Biochemist: Let's start with the target's very first residue, a methionine. It is flexible, greasy and right at the chain's end, and the starting binder already covers it. The target is the nucleoid-associated protein FDA94_15970 from Actinomycetota, possibly one domain of it, and the binder is a 73-residue minibinder.

Target: MQQLLEQAQLMQQQLVSAQQELNDAEVQGSAGGGLVVATVNGSGELLELKISPKVIDSGDAAETAETVADLVIAAVRDAVRAAGELQQEKLGPLSQGLGQLPGF
Starting binder: SEEEELRELRRLLRSLERHLRRLQARAAAIAAAGGGSREARRRRRRILRALRELISRVQNHIRDIREFLAENQ

What else does the binder touch?

Structural biologist: Mostly target helices rich in leucine and glutamine. Binder helix 1 runs along target residues from M1 to Q19, while helix 2 also reaches R81, Q88, L91, L94 and S95. All of this is computed, not measured: a structure prediction model supplies the complexes, and each effect comes from comparing its scores for the interfaces. Whether any of these designs really binds is unknown.

Biochemist: Trial 1 is A50T, in helix 2. What does it do?

Structural biologist: It is predicted to stabilize the complex by a large margin, so T50 joins the working design. A50 only grazes target S95. T50 hydrogen-bonds to target Q88 and also rests against L91. Threonine's added bulk and hydroxyl probably suit this mixed polar and greasy spot.

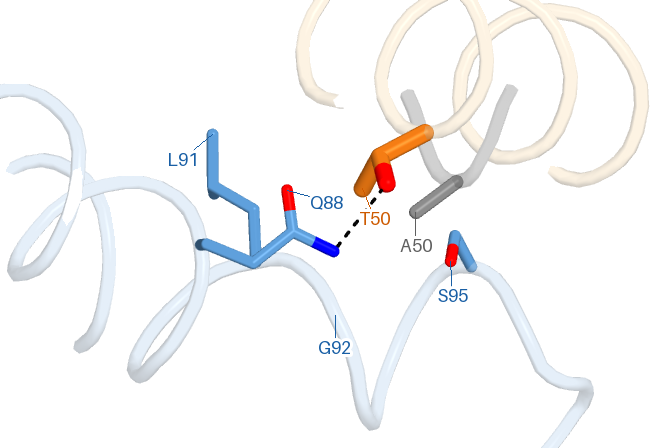
A50T, with the old side chain gray, the new one orange and target residues Q88, L91, G92 and S95 blue. Each close-up shows one of several predicted models, with close polar atoms joined by dashes; the text goes by what most predictions agree on, which may be fewer bonds.

Biochemist: Trial 2 is A40N, near the start of helix 2.

Structural biologist: A large predicted loss, so A40 stays. Neither residue has a steady contact with the target. Elsewhere, binder L23 leaves target L15, and the hydrogen bond from the backbone of binder H19 to target Q19 disappears. Those shifts are small, and the contacts don't really explain so big an effect.

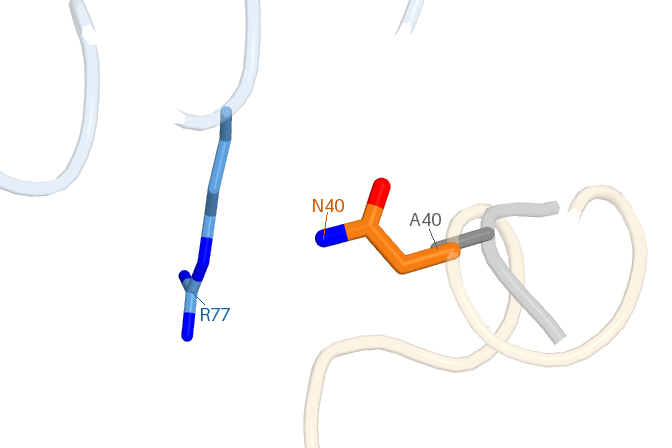
A40N, shown with target residue R77.

Biochemist: Trial 3 makes three replacements in helix 2: I47M, E53A and L54T.

Structural biologist: Together they are predicted to be strongly deleterious, and the working design is unchanged. L54 lies against target L91, L94 and S95. T54 gives up that contact for a hydrogen bond to the backbone of S95. M47 holds target Q88 more loosely than I47 did, and A53 is as marginal as E53. Losing greasy contact at position 54 may contribute, but the trial can't separate the three.

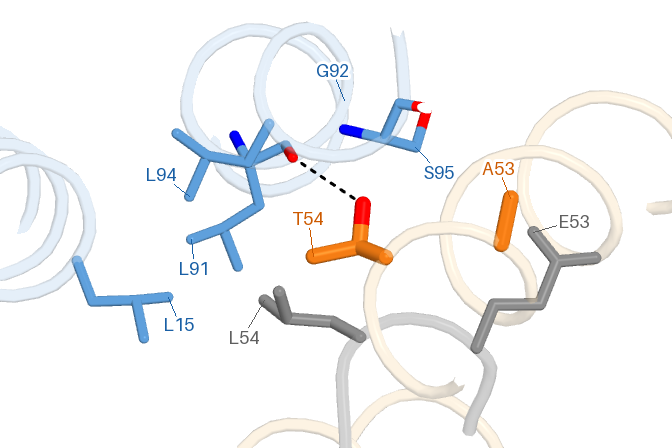
L54T and E53A, shown with target residues L15, L91, G92, L94 and S95.

Biochemist: Trial 4 combines L16I and H19N in helix 1 with L51E in helix 2.

Structural biologist: The trio is predicted to bind far worse, and it is dropped. I16 still covers target M11 and Q12 and adds A8. N19 keeps L15 but loses V16 and both hydrogen bonds to target Q19, gaining one to Q12. E51 finds a hydrogen bond to target Q87, where L51 had only brushed L91. The binder also shifts on the target, so no single replacement can be blamed.

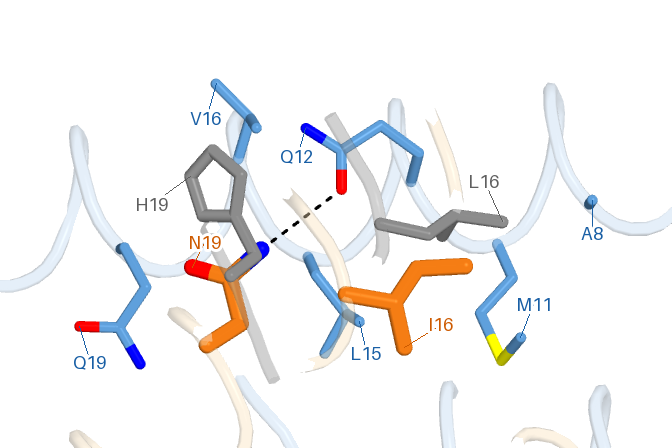
H19N and L16I, shown with target residues A8, M11, Q12, L15, V16 and Q19.

Biochemist: Trial 5 is L12F, in the middle of helix 1.

Structural biologist: Predicted affinity is far lower, and L12 is kept. L12 nestles against target A8, Q9 and Q12. With F12 the model no longer places the binder with confidence, so its new contacts can't be read. Perhaps the larger aromatic ring doesn't fit where leucine does.

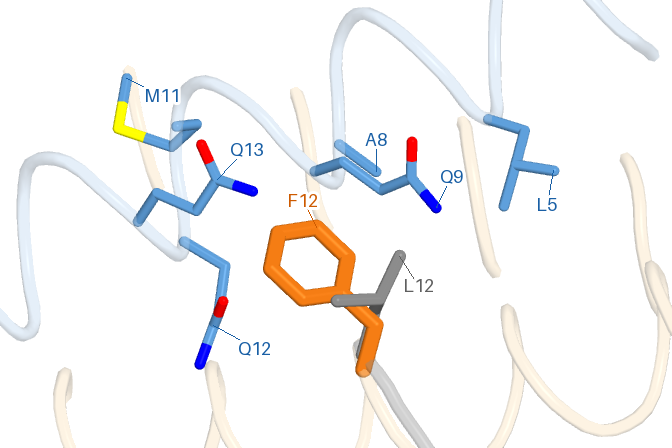
L12F laid onto the earlier design's pose, with target residues L5, A8, Q9, M11, Q12 and Q13.

Biochemist: Trial 6 is R26G in helix 1, with L54V and F68N in helix 2.

Structural biologist: This set is predicted to be neutral, and it isn't carried forward. V54 keeps L54's contacts with target L91, L94 and S95, plausibly because it is still greasy. N68 still meets target M1 and L4, as F68 does. G26 loses the arginine's hydrogen bond to target S43, yet the overall prediction hardly moves.

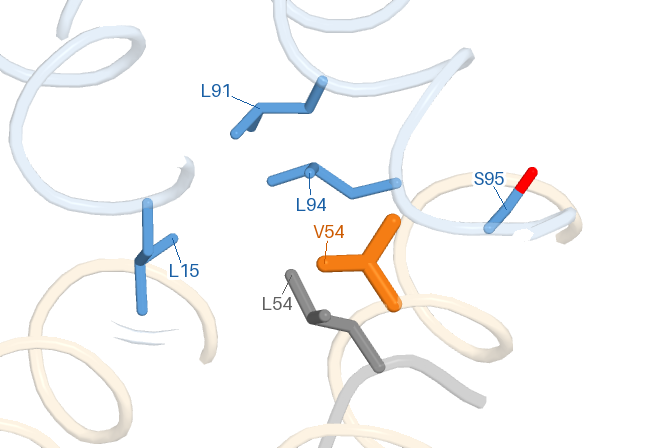
L54V, shown with target residues L15, L91, L94 and S95.

Biochemist: Trial 7 goes back to the target's first residue with E5M, in helix 1.

Structural biologist: There is essentially no predicted change, so E5 remains. Both side chains lie against target M1 and L5. Methionine is the greasier match, but any benefit may be offset as binder E2 and L6 lose M1 and I65 loses L4.

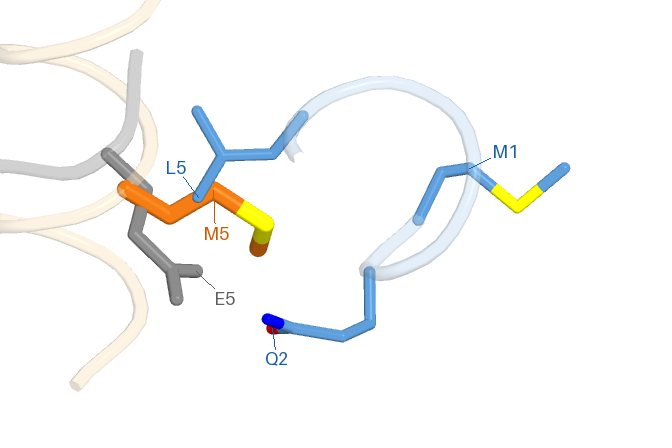
E5M, shown with target residues M1, Q2 and L5.

Biochemist: Trial 8 is L12N in helix 1, with D64M and F68M in helix 2.

Structural biologist: The combination is predicted to destabilize the complex severely, and the working design stands. N12 keeps target Q9 but loses A8 and Q12. M64 gains target L4, and M68 holds the same M1 and L4 as F68. A polar side chain in leucine's place is a likely contributor, though the trial doesn't isolate it.

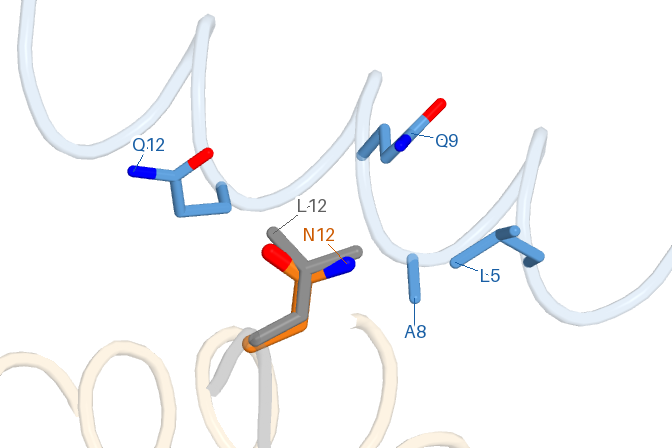
L12N, shown with target residues L5, A8, Q9 and Q12.

Biochemist: Trial 9 changes helix 2 at three places: I47V, E53R and F68V.

Structural biologist: Predicted affinity is about the same, and none of the three is adopted. V47 touches target G84, Q87 and Q88, where I47 meets Q88 alone. R53 settles on S95, which E53 scarcely reaches. V68 keeps target L4 but lets go of M1, perhaps because it is smaller than phenylalanine.

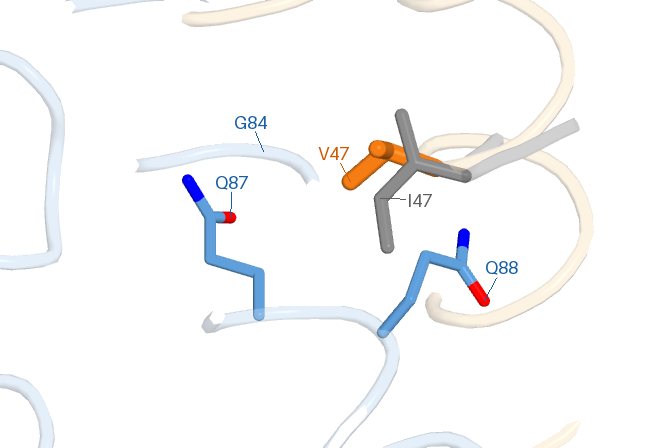
I47V, shown with target residues G84, Q87 and Q88.

Biochemist: Trial 10 pairs E53Q with H61I, both in helix 2.

Structural biologist: A plain predicted gain, and both replacements enter the working design. H61 sits on target Q7 and M11; I61 covers those and A8. Q53 lightly touches S95 and Q96. Greasy isoleucine probably suits M11 and A8 better than histidine, but the gain belongs to the pair.

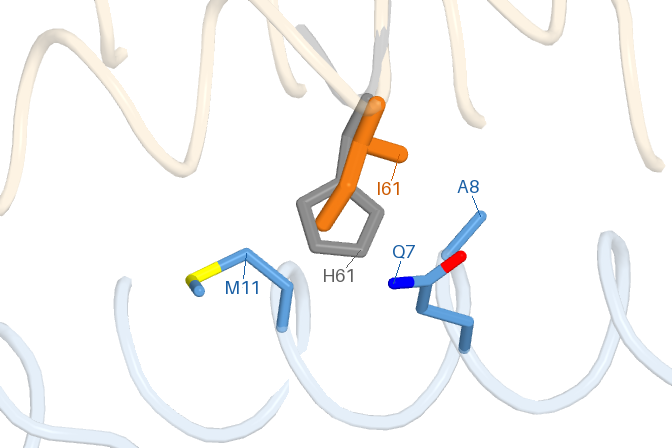
H61I, shown with target residues Q7, A8 and M11.

Biochemist: Trial 11 brings back A40N, now alongside R43V and I47V.

Structural biologist: The trio is predicted to be beneficial, and all three are carried forward. N40 now hydrogen-bonds to the backbone of target R77. R43 had pressed against target R81, while V43 meets R81, G84 and E85. V47 touches G84 but gives up Q87 and Q88. Removing one of two facing positive charges may help. Why N40 fares differently here than alone isn't settled by the contacts.

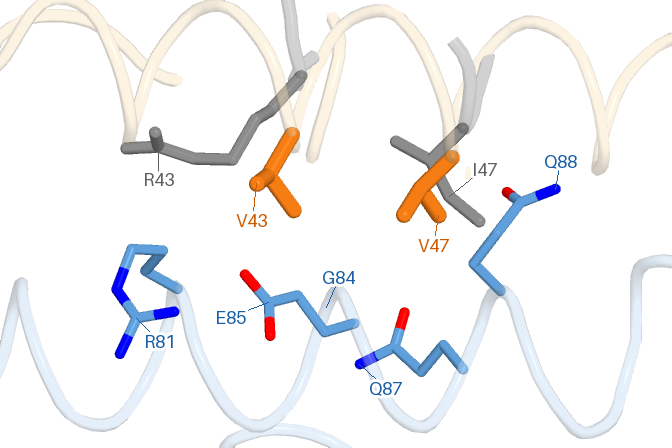
R43V and I47V, shown with target residues R81, G84, E85, Q87 and Q88.

Biochemist: Trial 12 is E2I, at the start of helix 1.

Structural biologist: It is predicted to be neutral, so E2 stays. Either residue rests on target M1. I2 is greasier, but binder L6 loses its own hold on M1, and R26 loses its hydrogen bond to target S43.

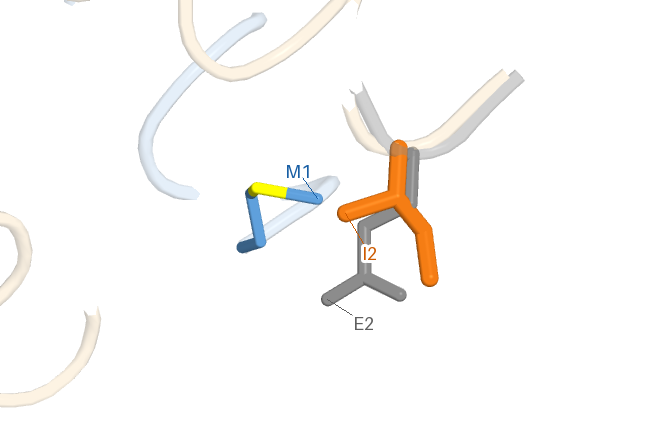
E2I, shown with target residue M1.

Biochemist: Trial 13 is L12Y in helix 1, with V58W and F68N in helix 2.

Structural biologist: A large predicted loss, and the working design is kept. The binder adopts a different pose: Y12 lies against target G97 and L98 instead of A8, Q9 and Q12. W58 still meets M11, while N68 is left with a glancing touch on Q3. Tyrosine's bulk may be hard to accommodate at position 12, but three changes share this result.

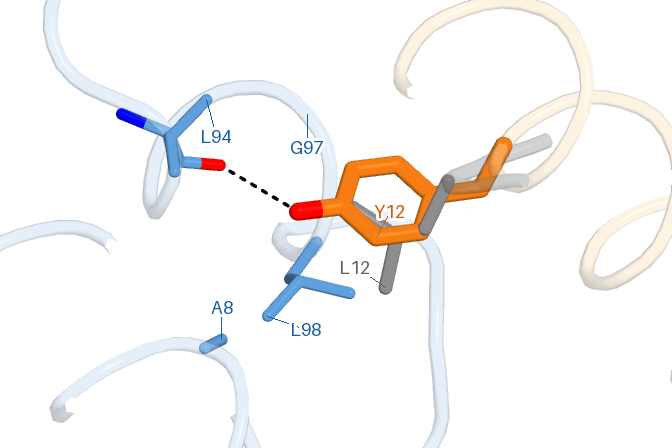
L12Y, with the old binder laid onto the new pose and target residues A8, L94, G97 and L98.

Biochemist: Trial 14 is E5Y in helix 1, plus G34P in the loop between the helices.

Structural biologist: The pair makes no real predicted difference and is set aside. Y5 keeps target M1 and L5 and adds a hydrogen bond to the backbone of M1. P34 stays as peripheral as G34, near target R77. Binder L6 loses M1, which may cancel some of the benefit.

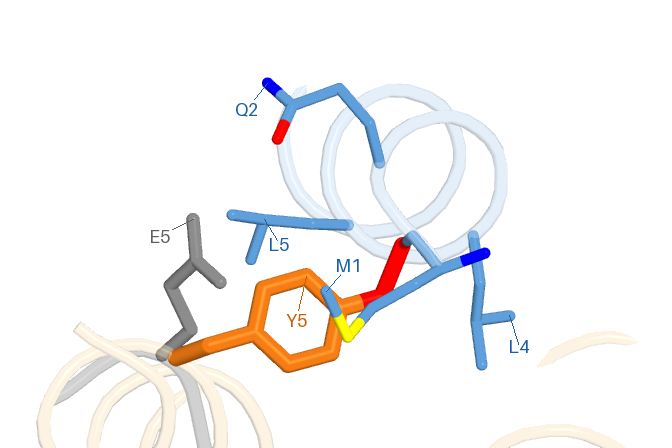
E5Y, shown with target residues M1, Q2, L4 and L5.

Biochemist: Trial 15 is H19Q, in helix 1.

Structural biologist: Also predicted to be neutral, so H19 remains. The binder's new glutamine still covers target L15 and V16, and it hydrogen-bonds to target Q19 through both side chain and backbone. Against that, V43 loses target R81. Both side chains are polar and can hydrogen-bond, which may be why the swap is tolerated.

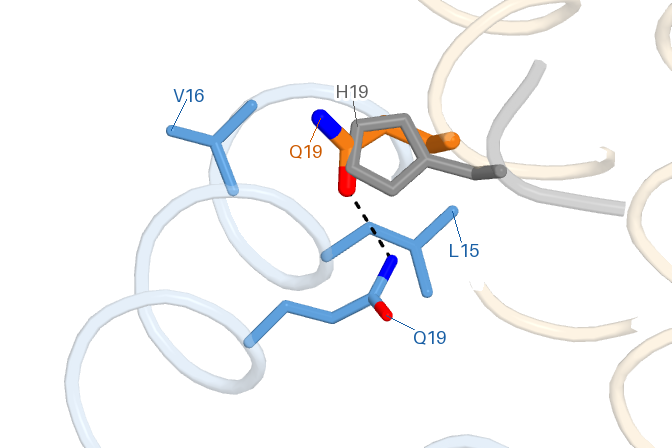
H19Q, shown with target residues L15, V16 and Q19.

Biochemist: Trial 16 joins L9Q in helix 1 to V43H and Q53R in helix 2.

Structural biologist: Together they are predicted to bind far worse, and all three are rejected. L9 lies on target L4 and L5, but Q9 only skims M1 and L5. H43 loses R81 while keeping G84 and E85. R53 trades Q53's hydrogen bond to target Q96 for contact with S95. Putting a polar side chain among leucines is one plausible cause, not an isolated one.

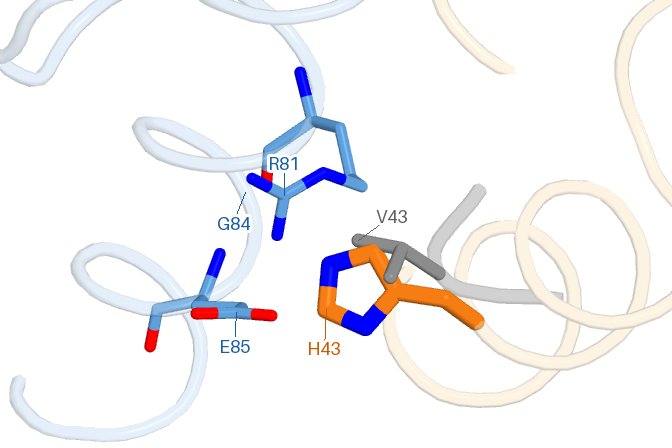
V43H, shown with target residues R81, G84 and E85.

Biochemist: Trial 17 is Q53R with L54Y, neighbors in helix 2.

Structural biologist: This pair is predicted to be strongly deleterious, and the working design holds. L54 reaches target M11, L15, L91, L94 and S95; Y54 meets only L15 and A18. R53 has no steady partner, and the binder shifts. Tyrosine is larger and more polar than leucine, which may disturb this greasy patch, but the two changes can't be separated.

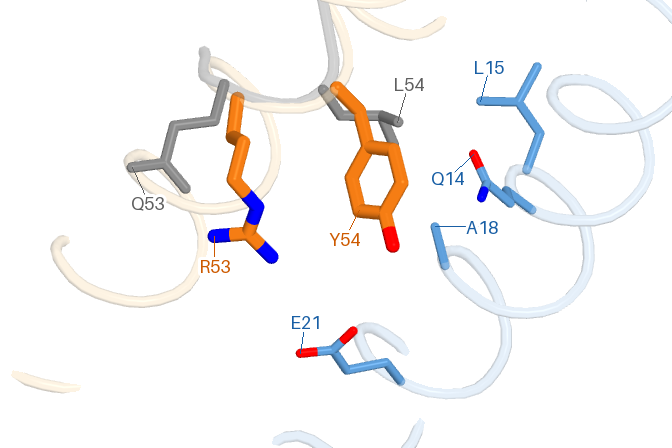
L54Y and Q53R, with the old binder laid onto the new pose and target residues Q14, L15, A18 and E21.

Biochemist: So which design comes out on top?

Structural biologist: The one set in trial 11, carrying A40N, R43V, I47V, A50T, E53Q and H61I. It is predicted to bind far better than the start.

Final binder: SEEEELRELRRLLRSLERHLRRLQARAAAIAAAGGGSRENRRVRRRVLRTLRQLISRVQNIIRDIREFLAENQ

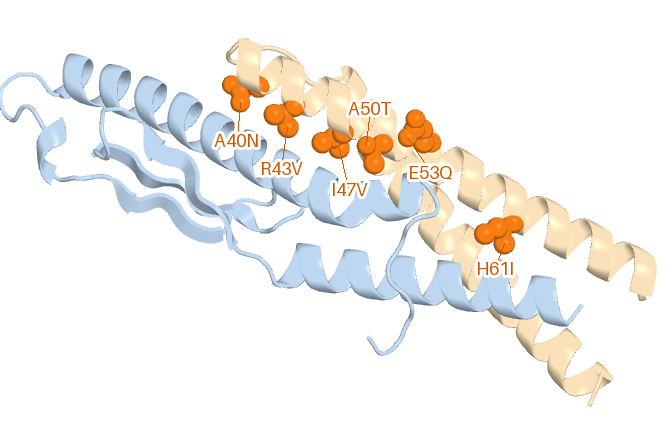
The whole final complex, with the target pale blue, the binder pale orange and the side chains that differ from the start as orange spheres.

Biochemist: What does this target want from a binder?

Structural biologist: The predictions favor a greasy strip along both helices. The clearest demand is leucine at 12, against target A8, Q9 and Q12: phenylalanine alone is predicted to be strongly deleterious, and asparagine and tyrosine each appear in strongly deleterious sets. Position 54 seems to want a compact aliphatic side chain facing L91 and L94. Valine is tolerated within a neutral set, while threonine and tyrosine occur only in poor ones. Leucine at 9 and isoleucine at 61 look sensible, though neither was isolated.

Polar groups help where they find a partner. T50, beside target Q88 and L91, is the best-supported case, since it was tested alone. N40 is favored only together with V43 and V47, and Q53 only with I61. Near target R81, valine at 43 looks better than another positive charge, with the same caution.

Around target M1, positions 2 and 5 are forgiving: greasier replacements there bring no predicted gain. What to avoid is bulk or polarity at position 12, loss of greasy contact at 54, and the assumption that a new contact must mean tighter predicted binding.